# Reading a nanobody interface on a nitrogenase-associated protein

The target was a nitrogenase-associated protein from Pseudomonadota, possibly a single domain of it. Its binding site was a helix bearing both hydrophobic and positively charged side chains, together with neighbouring strands and loops.

Target sequence: MATVHFWGKPGCQTNIRQQAILRAAGHELILHDLLHEAWSPQRLLDFFIDLPVEAWFNMNAPKVKSGEISPDLFDTSSALKAMIAEPILIRRPLIEIGTVRLAGFDAARLETLIGLNGKTVPDTCSASVAGHGGQAK

Starting nanobody: EVQLQASGGGLVQPGGSLRLSCAASGIIDSIDAMSWYRQAPGKQREVVATIVNDGFIVYQDSVEGRFTISRDMAKNTVYLQMNSLKPEDTAVYFCNADVLVSGYREYWGQGTQVTVSS

Residues are numbered sequentially along each chain, not by an antibody scheme. All structures were computed, and every change in binding reflects a model's assessment of the interface rather than a measurement.

At the start, the binder's CDR2 lay against the target helix from Gln13 to Ala24, while CDR3 reached target Pro10, Arg23 and the strand carrying Leu31. Each mutant was made from and compared with the template, the best design up to that point.

## The CDR2 turn

Asp54→Thr in the binder was predicted to weaken binding greatly. The aspartate had rested against target Gln13 and formed a salt bridge with target Arg17. Threonine is uncharged and cannot form that bridge, although the mutant's placement was too uncertain for its contacts to be read.

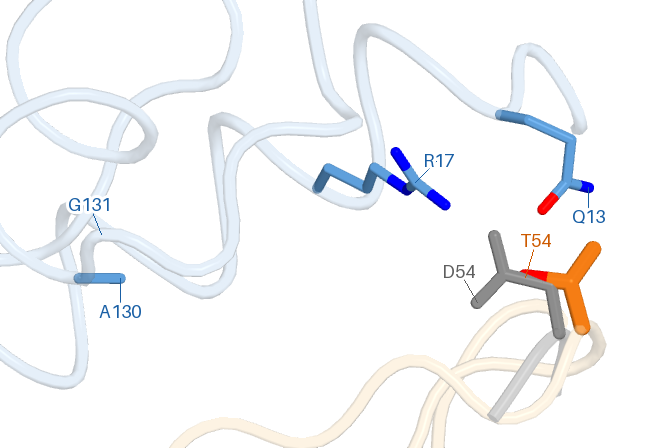
Asp54→Thr near target Gln13 and Arg17, with the old side chain in gray, the new one in orange and target residues in blue. Here and below, any dashes link polar atoms that lie close in one sampled model; the discussion ignores those that don't recur across predictions.

Asp54→Ser also brought a large predicted loss of binding. Serine made a hydrogen bond to target Gln13, but the bridge to Arg17 was gone. A small polar group was apparently no substitute for the negative charge.

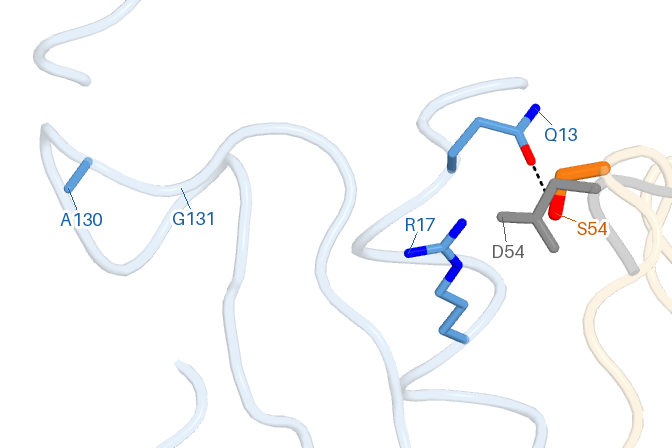
Asp54→Ser near target Gln13 and Arg17.

Next door, Gly55→Leu was predicted to weaken binding. Neither residue touched the target consistently, so contacts did not explain the result. Glycine permits backbone angles that leucine disfavors, and the turn may have needed them.

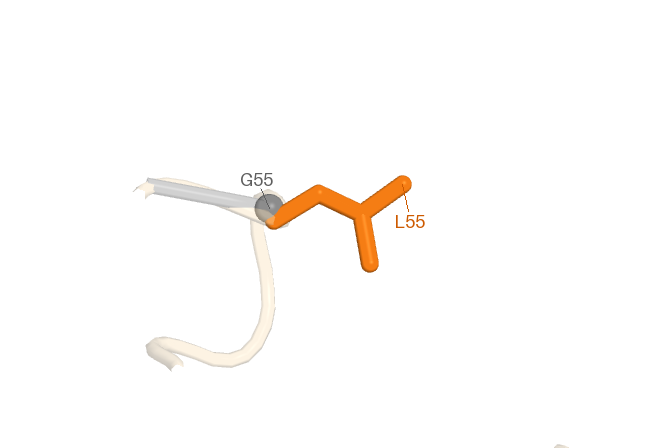
Gly55→Leu, with no target residue close enough to be drawn.

## CDR3 and CDR1

Gly103→Trp, in CDR3, left predicted binding essentially unchanged. Like the glycine, the large ring found no lasting partner on the target. Elsewhere, binder Val47 lost touch with target Ala24 and binder Leu100 with target Ile16, at no evident cost.

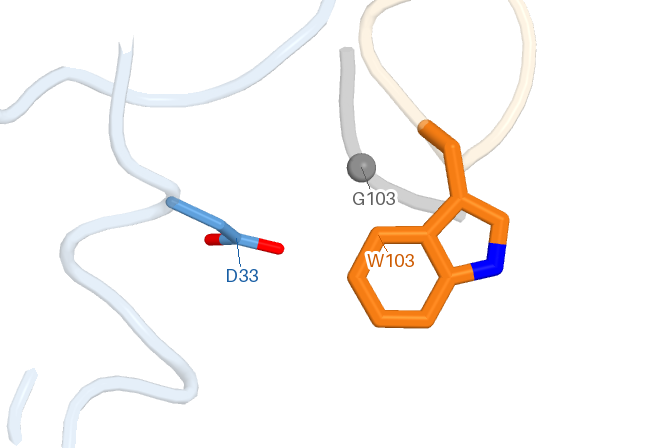
Gly103→Trp near target Asp33.

Ala33→Met, in CDR1, was predicted to strengthen binding. Alanine had only grazed target Ile16, whereas methionine lay across Ile16, Gln19 and Ala20. Its long, flexible, nonpolar side chain probably filled spare room against the helix, outweighing the lost contacts of binder Thr50 with Ala20 and binder Leu100 with Ile16. This mutant became the template.

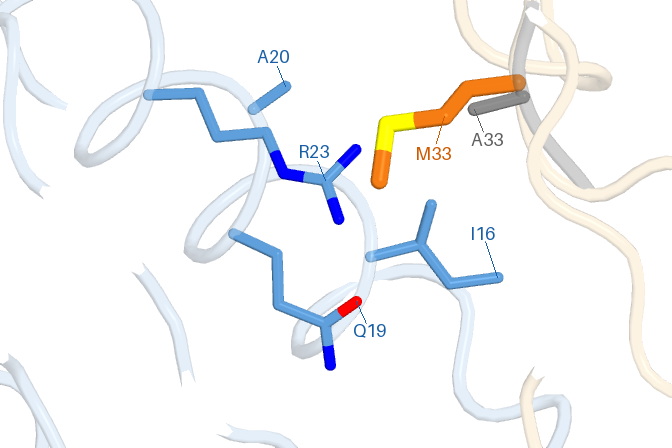
Ala33→Met near target Ile16, Gln19, Ala20 and Arg23.

## CDR2 against the helix

Phe56→Ile was predicted to weaken binding sharply. The phenylalanine had nestled against target Arg17, Ile21 and Val121, and the model could not place the mutant reliably. Isoleucine is hydrophobic too, but it is shorter and branched, suggesting that reach and shape mattered here.

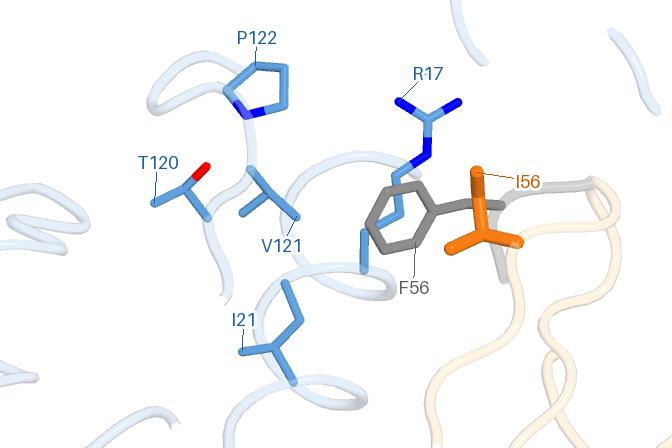
Phe56→Ile near target Arg17, Ile21 and Val121.

Phe56→Tyr also weakened predicted binding, though less severely. The ring still met target Arg17 and Ile21 but no longer Val121. Binder Thr50 regained target Ala20, and binder Leu100 shifted from target Pro10 to Ile16. The added hydroxyl may have fitted poorly among the nonpolar side chains around the ring.

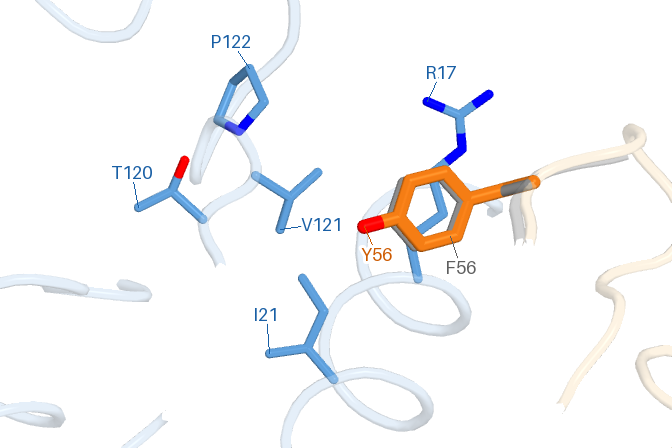
Phe56→Tyr near target Arg17, Ile21 and Val121.

Together, Val52→Phe and Asp54→Tyr were predicted to weaken binding greatly. Valine had sat against target Ile16 and aspartate had paired with target Arg17; the mutant had no dependable bound position. Losing the charge could have been enough, given the earlier Asp54 mutants, so any crowding by Phe52 could not be judged separately.

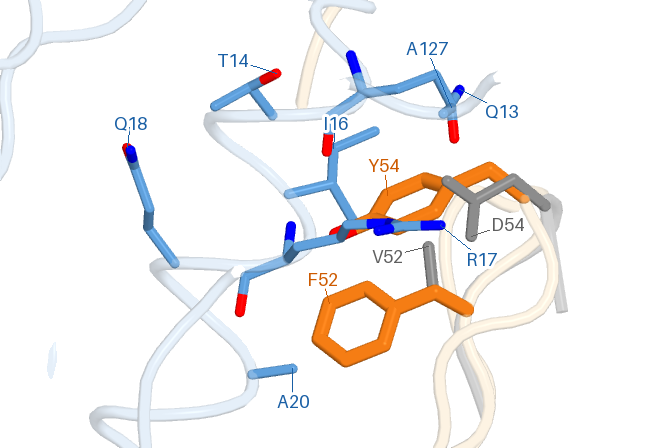
Val52→Phe and Asp54→Tyr, laid onto the template's pose, near target Gln13, Ile16, Arg17 and Ala20.

With Phe56→Asp, predicted binding fell steeply. Again the model found no convincing placement. An acid beside target Arg17 might look attractive, but it removed the ring that had covered the target's Ile21 and Val121, and burying a charge near such residues is generally costly.

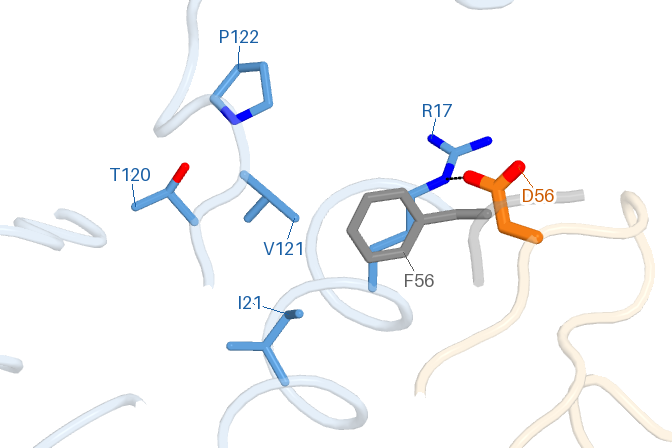
Phe56→Asp near target Arg17, Ile21 and Val121.

## Around target Arg23 and the CDR3 contacts

The pair Asp98→Gln and Tyr104→Ala made no appreciable difference to predicted binding. Gln98 exchanged a salt bridge with target Arg23 for hydrogen bonds to Gln19 and Arg23, and also touched Leu31. Ala104 kept the tyrosine's contact with target Leu31 but lost His32. Gains and losses may have cancelled, or both mutations may have been mild. The template kept Asp98 and Tyr104.

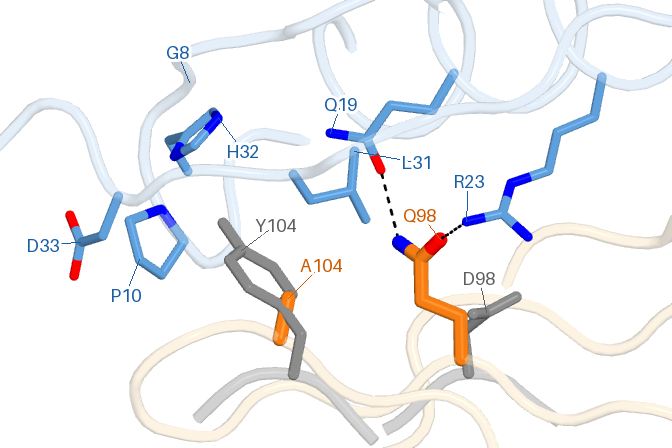
Asp98→Gln and Tyr104→Ala near target Gln19, Arg23, Leu31 and His32.

Asp98→Tyr was predicted to weaken binding. Tyrosine leaned on target Leu31 but gave up the bridge to Arg23, and a new contact between binder Met33 and Arg23 did not make up for it. Taken with the glutamine mutant, this suggested that position 98 benefited from a polar interaction with the arginine, whether charged or neutral.

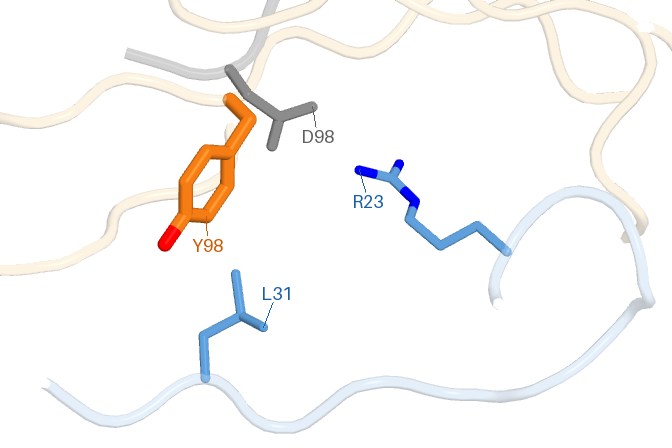
Asp98→Tyr near target Arg23 and Leu31.

Weaker binding was predicted for Met33→Glu. Glutamate kept target Ile16 and formed a salt bridge with Arg23, but lost Gln19 and Ala20. Binder Thr50 recovered target Ala20, while binder Val47 lost Ala24. Arg23 already had acidic partners in binder Asp98 and Glu106, so another was probably worth less than methionine's nonpolar cover of the helix.

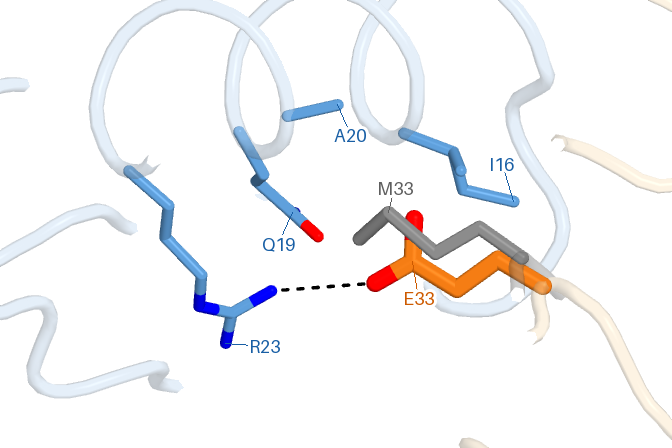
Met33→Glu near target Ile16, Gln19, Ala20 and Arg23.

Leu100→Asp combined with Glu106→Gln was predicted to strengthen binding. Asp100 kept the leucine's contact with target Pro10 and added a hydrogen bond to the backbone of Gly11, where an amide could suit a carboxylate. Gln106 lost the glutamate's bridge to target Arg23 and only brushed it. The new hydrogen bond, less crowding of acids around Arg23, or both could have helped; neither mutation was tested alone. Both entered the template.

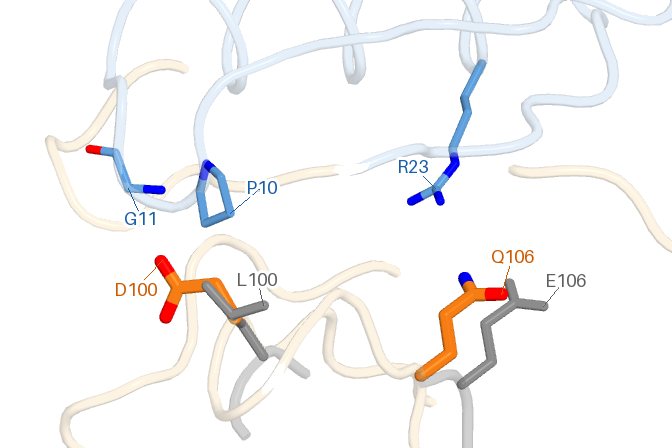
Leu100→Asp and Glu106→Gln near target Pro10, Gly11 and Arg23.

## CDR2 and its flanking strands

Asp54→Asn was predicted to weaken binding. Asparagine stayed against target Gln13 and hydrogen-bonded to it, but the bridge to Arg17 disappeared, as did binder Val47's contact with target Ala24. Because asparagine has nearly the shape of aspartate, this was the clearest sign that the charge itself mattered.

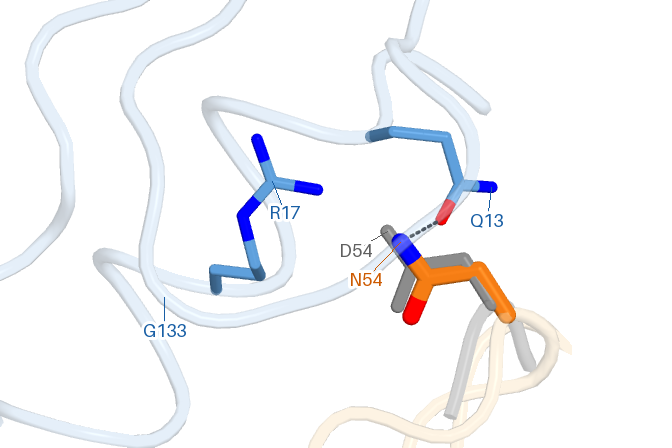
Asp54→Asn near target Gln13 and Arg17.

For Ile57→Thr, predicted binding stayed about the same. Isoleucine had made no consistent target contact, while the threonine's backbone hydrogen-bonded to that of Gly134 and Ala136 in the target's tail. Binder Phe56 also regained target Val121. These added contacts brought no clear benefit, and Ile57 was kept.

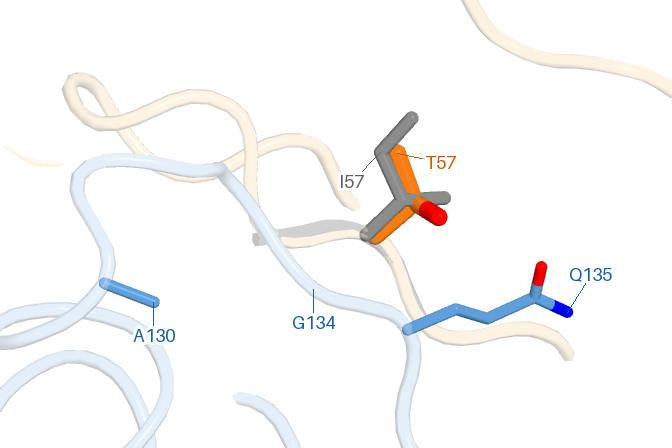
Ile57→Thr near target Gly134 and Gln135.

Phe56→Ile, repeated on the current template, was again predicted to weaken binding greatly. This time the contacts could be read: isoleucine touched target Arg17 but not Ile21. Binder Val58 also lost target Ala20, and binder Tyr104 lost target Asp33. This supported the inference that the ring's reach helped seat the nanobody on the helix.

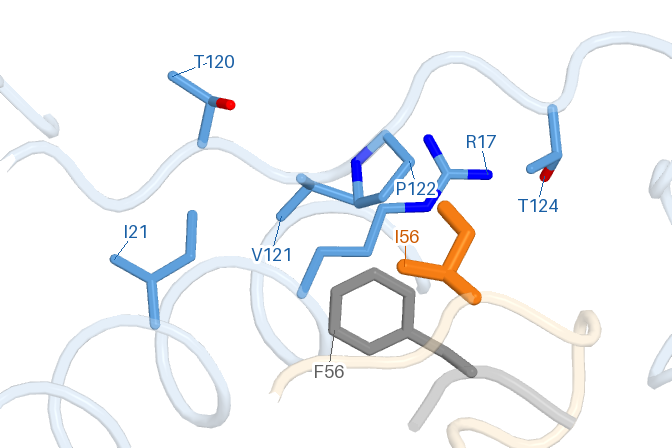
Phe56→Ile near target Arg17, Ile21 and Val121.

Thr50→Val strengthened predicted binding. Threonine had scarcely reached target Ala20, whereas valine packed against it. Replacing a hydroxyl with a methyl kept the shape and probably suited this nonpolar spot better. The target's tail also engaged: binder Phe56 met Ala136, and the backbone of binder Ile57 hydrogen-bonded to Gly134 and Ala136, showing that this pairing did not require threonine at 57. The mutation was kept.

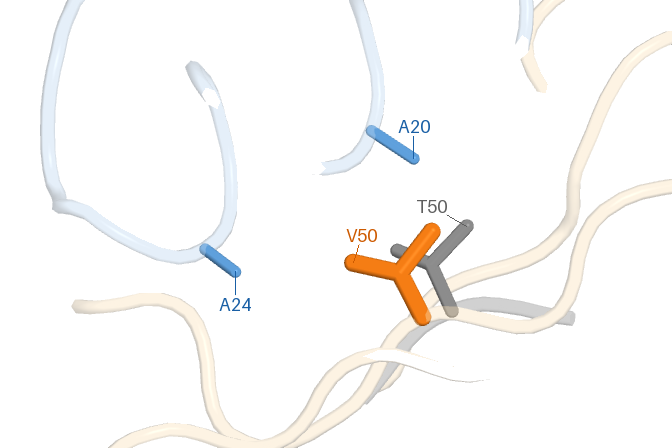
Thr50→Val near target Ala20 and Ala24.

## What the target asked of a binder

The best design carried Ala33→Met, Thr50→Val, Leu100→Asp and Glu106→Gln. It was predicted to bind much more strongly than the starting nanobody, with a confidently modelled interface.

Final nanobody: EVQLQASGGGLVQPGGSLRLSCAASGIIDSIDMMSWYRQAPGKQREVVAVIVNDGFIVYQDSVEGRFTISRDMAKNTVYLQMNSLKPEDTAVYFCNADVDVSGYRQYWGQGTQVTVSS

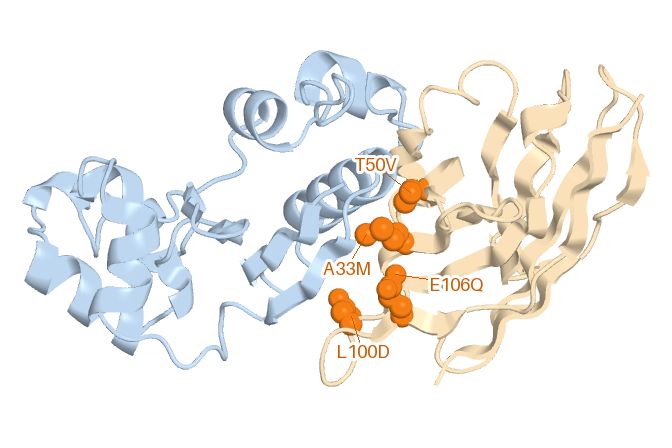
The final complex, with the target in pale blue, the binder in pale orange and side chains that differ from the start as orange spheres.

The predictions favored nonpolar cover of the target helix: binder Met33 over Ile16, Gln19 and Ala20, Val50 against Ala20, and Phe56 against Arg17 and Ile21. Around that core, they favored a negative charge at binder position 54 for target Arg17, and a polar partner at 98 for Arg23. Asp100, beside the target's Gly11 backbone, and Gln106 were favored as a pair. The binder's framework added salt bridges from Asp61 and Glu64 to target Lys119, but these were never tested.

The predictions argued against neutral residues at binder position 54, leucine in place of Gly55, tyrosine at 98, and any of the tested replacements for Phe56. Tryptophan at 103 and threonine at 57 offered no clear gain. Acids at 33 and 56 were disfavored despite the nearby arginines, so charge seemed best placed where it did not displace nonpolar packing on the helix.